Student: The target is a DUF3846 domain-containing protein from Eubacteriales: MKVLMVEPGKSPYAAEIESGLKSLQAAVGGDIQAVYPYEDPVALICNEEGKLMGLPLNRALFDDDGHIYDIVSGNFLIVGLGEEDFTDLSPDLMEKYGEQFKYPEKFARIAGEIIAVKQPATNEHREKPMMHHSGPDL

The starting design is a 66-residue minibinder: GPRKVYIREKVSDNEALVIEVLGGHLTAYTLNLDTGFEYLRIKIDVRHMRDREIRAVAERLARRFR

The predicted pose of the binder on its target:
Amino acid sequence: MKVLMVEPGKSPYAAEIESGLKSLQAAVGGDIQAVYPYEDPVALICNEEGKLMGLPLNRALFDDDGHIYDIVSGNFLIVGLGEEDFTDLSPDLMEKYGEQFKYPEKFARIAGEIIAVKQPATNEHREKPMMHHSGPDL
Amino acid sequence: GPRKVYIREKVSDNEALVIEVLGGHLTAYTLNLDTGFEYLRIKIDVRHMRDREIRAVAERLARRFR
Repeated sequence: MKVLMVEPGKSPYAAEIESGLKSLQAAVGGDIQAVYPYEDPVALICNEEGKLMGLPLNRALFDDDGHIYDIVSGNFLIVGLGEEDFTDLSPDLMEKYGEQFKYPEKFARIAGEIIAVKQPATNEHREKPMMHHSGPDL
Repeated sequence: GPRKVYIREKVSDNEALVIEVLGGHLTAYTLNLDTGFEYLRIKIDVRHMRDREIRAVAERLARRFR
């Protein structure tokens, strides 16, 4: 099964893993949680207990207003959605989410707001590091 | 709700680890004592947890983040 692997502090990479629960659990380091933050036929697979385990903050999830509503802790995968199970991430979606998560994120609290601070890409050319924040007004 | 500090520990000459609850969320961050910059380590919804449970989580996170 072809997936996009996203690790804290790193740019994402394409990987091929065995299908099934055991392989997904190994990838995130524990029991899995599936969430569906996007309109595309994809799932975000992360560690169900990642926050309580204190796994490193990875990437922010944003609502329609551009505010951070969650921060994923630890490794996560983007996988394709089939009719009955997880499936290969298509080449187009691999490229799309590879670009979306290209720049690792660190997080700070400034004036009571949590902001995402984009970091340089890893294992790729360092072209344009960026600042990001939890609200539209930052 | 009111701010409650569970952990505040100096971890270097110019940094402290702070674990607090505000607005039903536990936040762990490294505070730069010279600049006041708050580098976020974790944020957890704890609205369903009792104080004793929150203390246990804070102590575990402190051991991990030291």

How does it sit on the target?

Tutor: All structures and outcomes here are computed, not measured. The binder's fourth strand pairs with a target strand, with backbone hydrogen bonds from Glu38 to target Arg109 and from Leu40 to target Phe107. Binder Glu20 and Glu38 form salt bridges with that arginine, and Tyr29 hydrogen-bonds to it. The binder's helix rests against target Leu52, Met53 and Gly54. Each round mutates the parent sequence, the best binder so far, and is judged against it.

Student: Rate Leu40→Val + Arg64→Lys as positive, negative, or null for affinity.

Tutor: Null, by prediction, so the parent stays. Val40 loses target Leu57 but keeps the backbone bond and picks up target Ala108 and Arg109. Lys64 touches target Met53 and Gly54 without the arginine's hydrogen bonds. Gains and losses may offset each other.

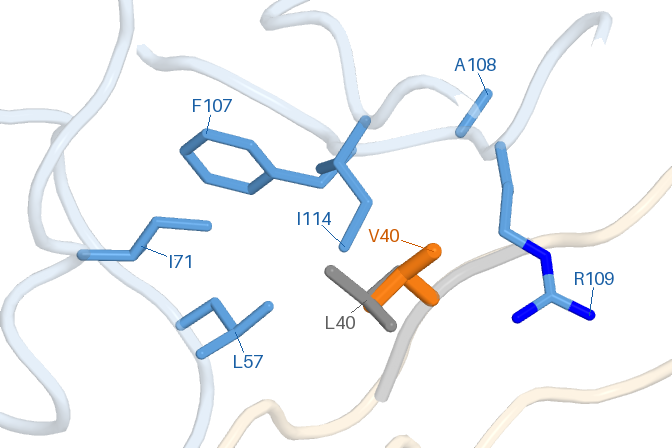
Leu40→Val, with the old side chain gray, the new one orange, and target residues including Leu57, Phe107 and Ile114 blue. Throughout, dashed lines are the polar contacts of just the one model drawn; the discussion ignores those that don't recur across predictions.

Student: Does Arg41→Leu make this a better binder?

Tutor: No, a far worse one is predicted, and the mutation is dropped. Arg41 only grazes target Leu57, and the variant cannot be placed reliably, so the contacts don't explain the loss.

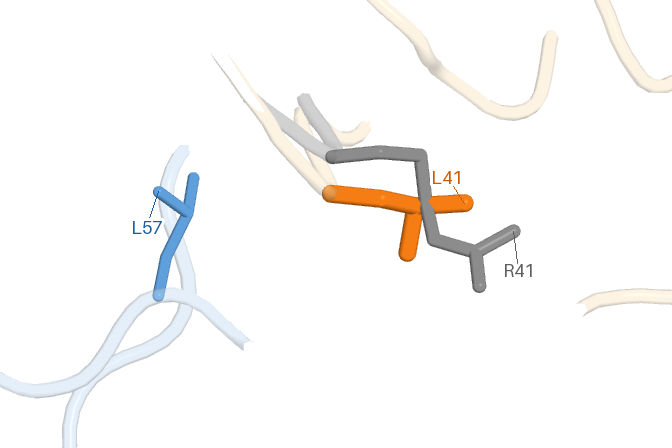
Arg41→Leu beside target Leu57.

Student: Could Lys43→Tyr + Arg64→Ile weaken the interaction?

Tutor: Unlikely; the pair is expected to strengthen it, and both enter the parent sequence. Lys43 lies against target Ile114. Tyr43 keeps that contact, adds target Asp70 and Ile71, and hydrogen-bonds through its backbone to target Lys51. Ile64 trades the arginine's hydrogen bonds for contact with target Met53. Elsewhere, binder Thr27 gains a hydrogen bond to target Arg109, and Ile42 reaches target Gly54, while Ile44 leaves target Leu52. Covering more nonpolar surface may help, but neither mutation can take the credit alone.

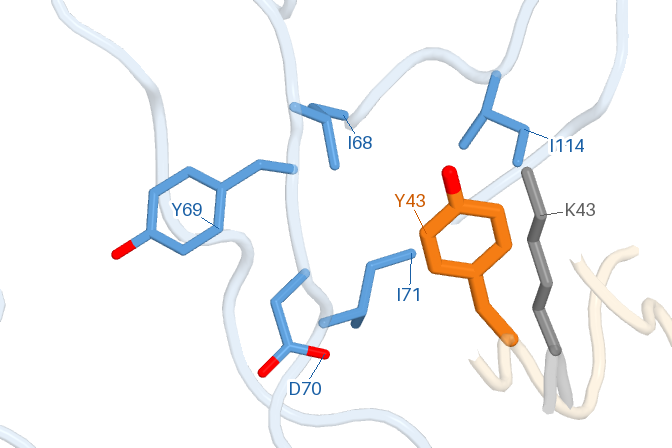
Lys43→Tyr with target Asp70, Ile71 and Ile114.

Student: How would you rate Leu40→Arg + Tyr43→Gly for affinity?

Tutor: Strongly negative in the predictions, so neither is kept. No dependable bound structure emerges. Arginine puts a charge where leucine nestles among target Leu57, Phe107 and Ile114, while glycine removes the ring and may loosen the strand. Either could be responsible.

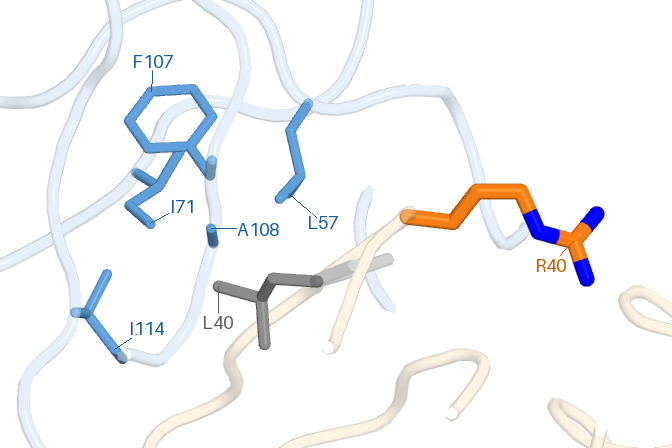
Leu40→Arg overlaid on the parent's pose, with target Leu57, Phe107 and Ile114.

Student: Does Tyr43→Val + Ile64→Trp improve the binder?

Tutor: No, it is predicted to be much worse, and the parent stands. Its placement is uncertain. Valine may be too short to cover target Ile71 and Ile114 as tyrosine does, or tryptophan too bulky for isoleucine's spot by target Met53.

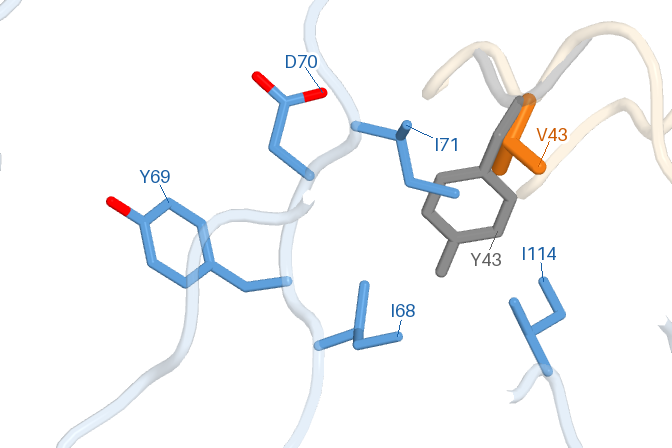
Tyr43→Val overlaid on the parent's pose, with target Asp70, Ile71 and Ile114.

Student: Could Thr27→His weaken binding?

Tutor: Unlikely; modelled binding strengthens, and His27 is carried forward. On the third strand, threonine offers just a hydrogen bond to target Arg109. Histidine also makes one, and lies against both that arginine and target Ile114. Binder Leu22 now meets target Gly112 and Leu40 meets the arginine, though Tyr29 loses its hydrogen bond. The ring probably helps by adding surface while remaining polar.

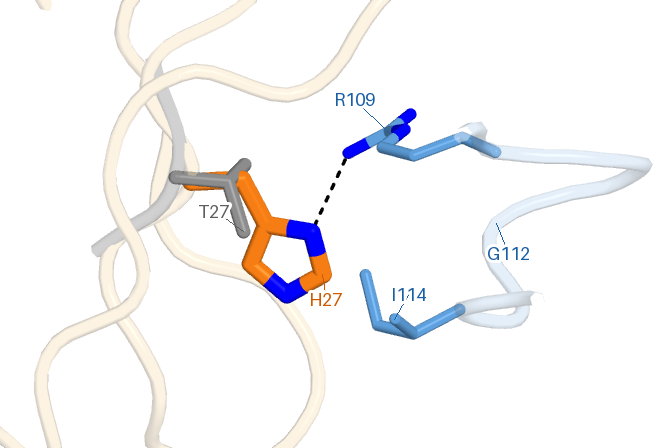
Thr27→His with target Arg109, Gly112 and Ile114.

Student: Is Arg60→Thr positive, negative, or null for affinity?

Tutor: Null is the prediction, so Arg60 stays. From the helix, it touches target Leu52 and hydrogen-bonds to its backbone, whereas threonine hardly reaches it. That bond seems to add little, perhaps because water can replace it.

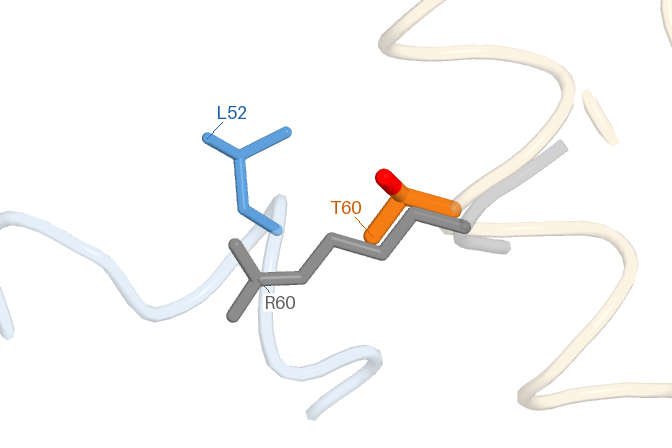
Arg60→Thr beside target Leu52.

Student: Does Ile44→Phe make a better binder?

Tutor: No, a worse one as modelled, and it is set aside. Both side chains rest on target Lys51, but with phenylalanine, binder Tyr43 loses its backbone bond to that lysine and Ile42 loses target Gly54. The ring may nudge this stretch of strand out of position.

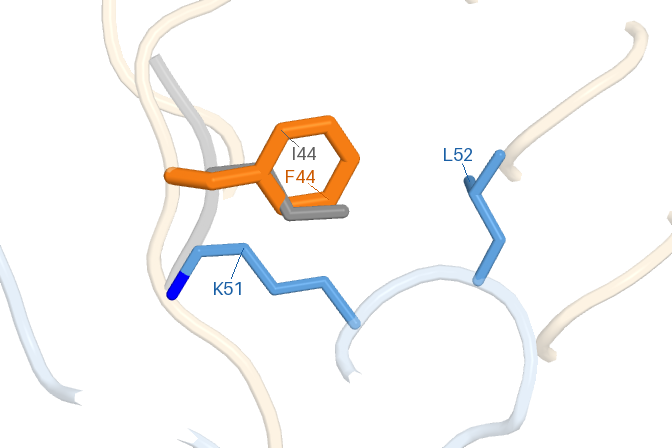
Ile44→Phe with target Lys51 and Leu52.

Student: Could Ile44→Tyr weaken the interaction?

Tutor: Unlikely; it is expected to stay similar, so the parent keeps Ile44. Tyrosine touches target Leu52 as well as Lys51, and the neighbouring contacts survive. Ring size alone therefore cannot explain the phenylalanine result.

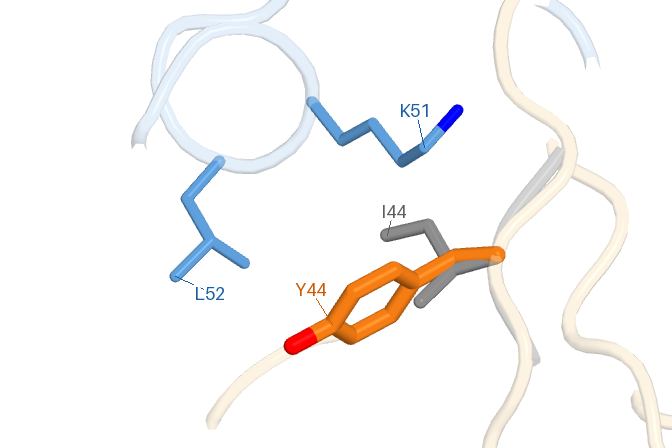
Ile44→Tyr with target Lys51 and Leu52.

Student: Rate Ile42→Gln for affinity.

Tutor: Positive, according to the predictions, and it joins the parent sequence. Isoleucine simply leans on target Lys51 and Gly54. Glutamine gives up the glycine contact, stays against the lysine, and hydrogen-bonds to its backbone and to target Ser73. Binder Tyr29 also regains its bond to target Arg109. An amide can both donate and accept hydrogen bonds, which likely suits this polar spot.

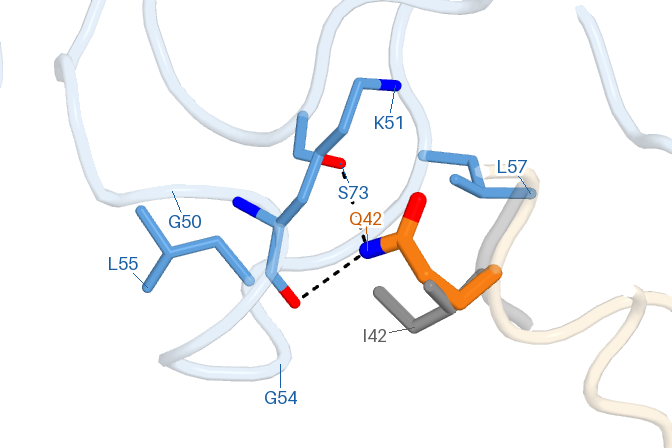
Ile42→Gln with target Lys51, Gly54 and Ser73.

Student: Is the binder better with Glu38→Arg?

Tutor: No, computed binding is far worse, so Glu38 remains. The backbone bond to target Arg109 persists, but the salt bridge gives way to two positive charges close together. Binder His27 loses its hold on that arginine, and Leu22 leaves target Gly112. Repulsion plausibly unsettles the whole cluster.

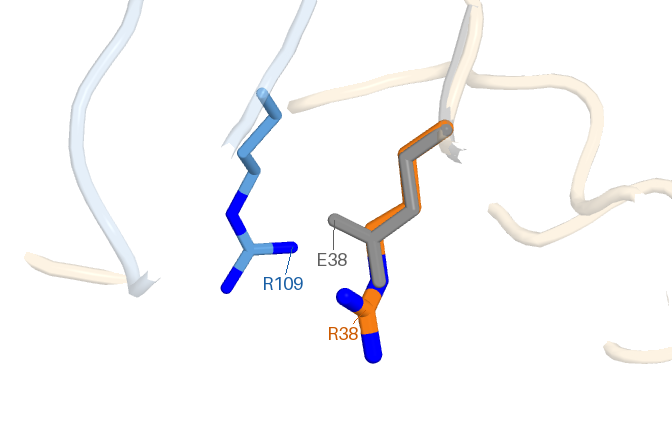
Glu38→Arg beside target Arg109.

Student: Might Tyr39→Glu weaken binding?

Tutor: Probably not; predicted binding is about the same, and the parent is unchanged. Either residue only brushes target Phe107. Side chains alternate faces along a strand, so this one may point away from the surface its neighbours engage.

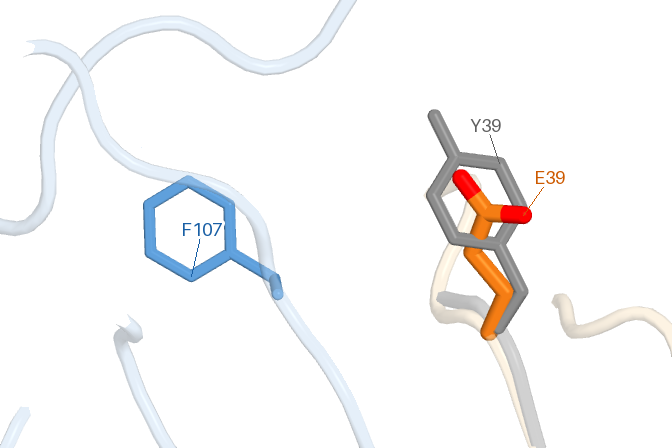
Tyr39→Glu beside target Phe107.

Student: Positive, negative, or null for Leu40→Ile?

Tutor: Negative for predicted affinity, so leucine stays. Isoleucine still touches target Phe107 and Ile114, but loses target Leu57 and Arg109 and the backbone bond to Phe107. Valine, also branched near the backbone, keeps that bond in its neutral paired round on an earlier parent. That suggests the lost strand pairing matters more than branching itself.

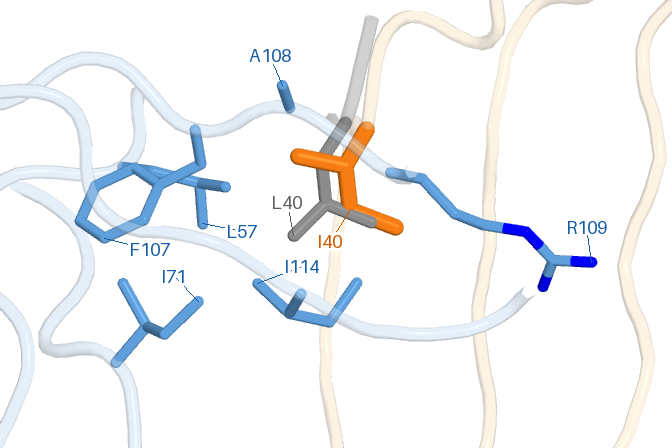
Leu40→Ile with target Leu57, Phe107, Arg109 and Ile114.

Student: Does Gln42→Ile + Phe65→Gln make this a better binder?

Tutor: No, the prediction is far worse, and both are discarded. There is no trustworthy complex to inspect. Isoleucine cannot make glutamine's side-chain bonds to target Lys51 and Ser73, and the helix loses the ring that covers target Gly54. Undoing the earlier gain probably contributes, but each mutation's share is unknown.

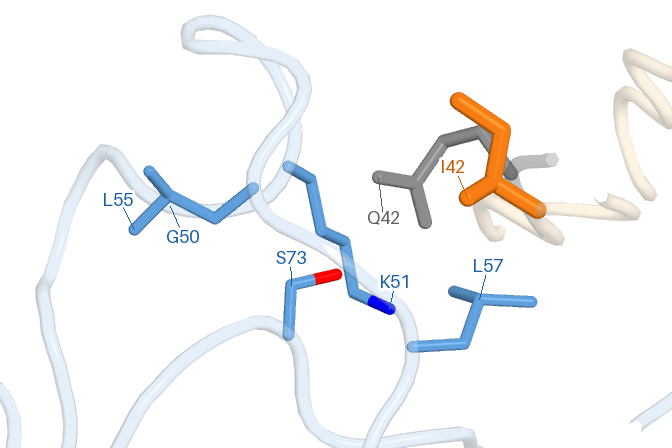
Gln42→Ile overlaid on the parent's pose, with target Lys51 and Ser73.

Student: Could Arg41→Lys weaken the interaction?

Tutor: Unlikely; it stays similar in the model, and Arg41 is retained. Both residues barely reach target Leu57, while binder Tyr43 picks up target Asp70 again. Given the leucine result, a long, positive side chain here may matter in ways the contacts don't show.

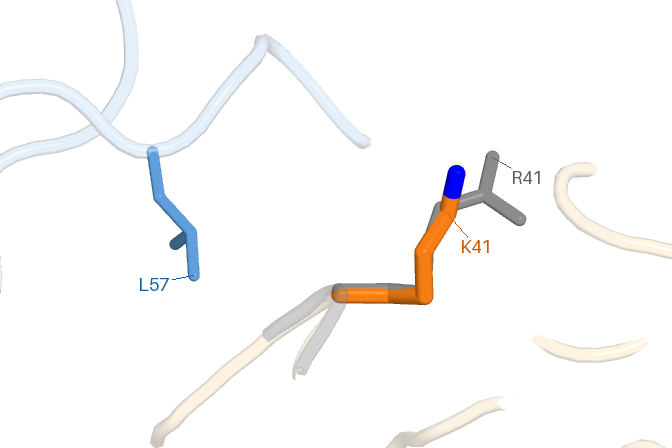
Arg41→Lys beside target Leu57.

Student: How does Glu20→Arg rate for affinity?

Tutor: Negative, as computed, so it is not adopted. On the second strand, Glu20 forms a salt bridge with target Arg109. Arginine puts a like charge there instead, and binder Tyr29 loses its hydrogen bond. Repulsion is again the likely cause.

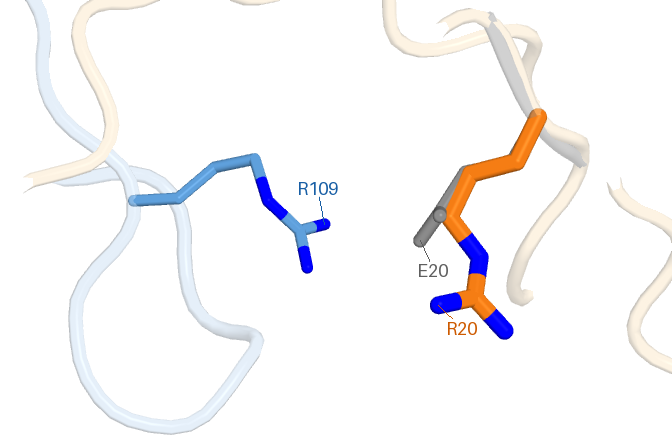
Glu20→Arg beside target Arg109.

Student: Which design ranks best overall?

Tutor: The one carrying Thr27→His + Ile42→Gln + Lys43→Tyr + Arg64→Ile. It is predicted to bind far better than the start, with a confidently modelled interface. Its sequence is: GPRKVYIREKVSDNEALVIEVLGGHLHAYTLNLDTGFEYLRQYIDVRHMRDREIRAVAERLARIFR

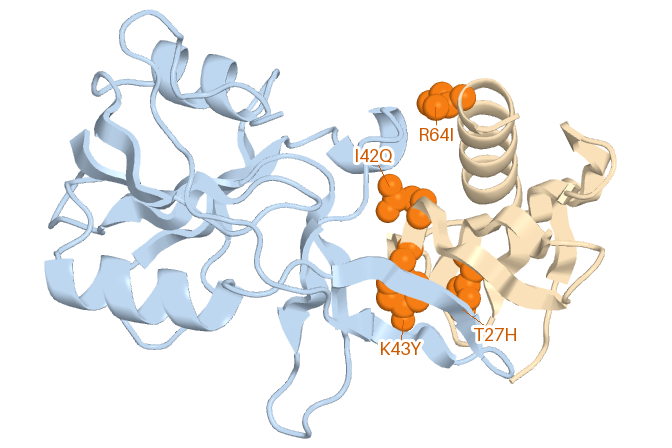
The final complex, with the target pale blue, the binder pale orange, and side chains that differ from the start as orange spheres.

Student: What does this target want from a binder?

Tutor: The predictions favor a strand that pairs with target Phe107 and Arg109, with acidic residues at binder positions 20 and 38 and polar rings at 27 and 29 surrounding that arginine. They favor leucine at 40 for the nonpolar patch and glutamine at 42 for hydrogen bonds to target Lys51 and Ser73. Binder Tyr43 and Ile64 are favored as a pair, covering target Ile71, Ile114 and Met53.

There is some latitude at binder positions 39 and 60, while 41 accepts arginine or lysine and 44 accepts isoleucine or tyrosine. The predictions argue against positive charge at 20 or 38, isoleucine at 40, leucine at 41 and phenylalanine at 44. On the weaker evidence of paired mutations, they also discourage arginine at 40, small residues at 43, tryptophan at 64 and glutamine at 65.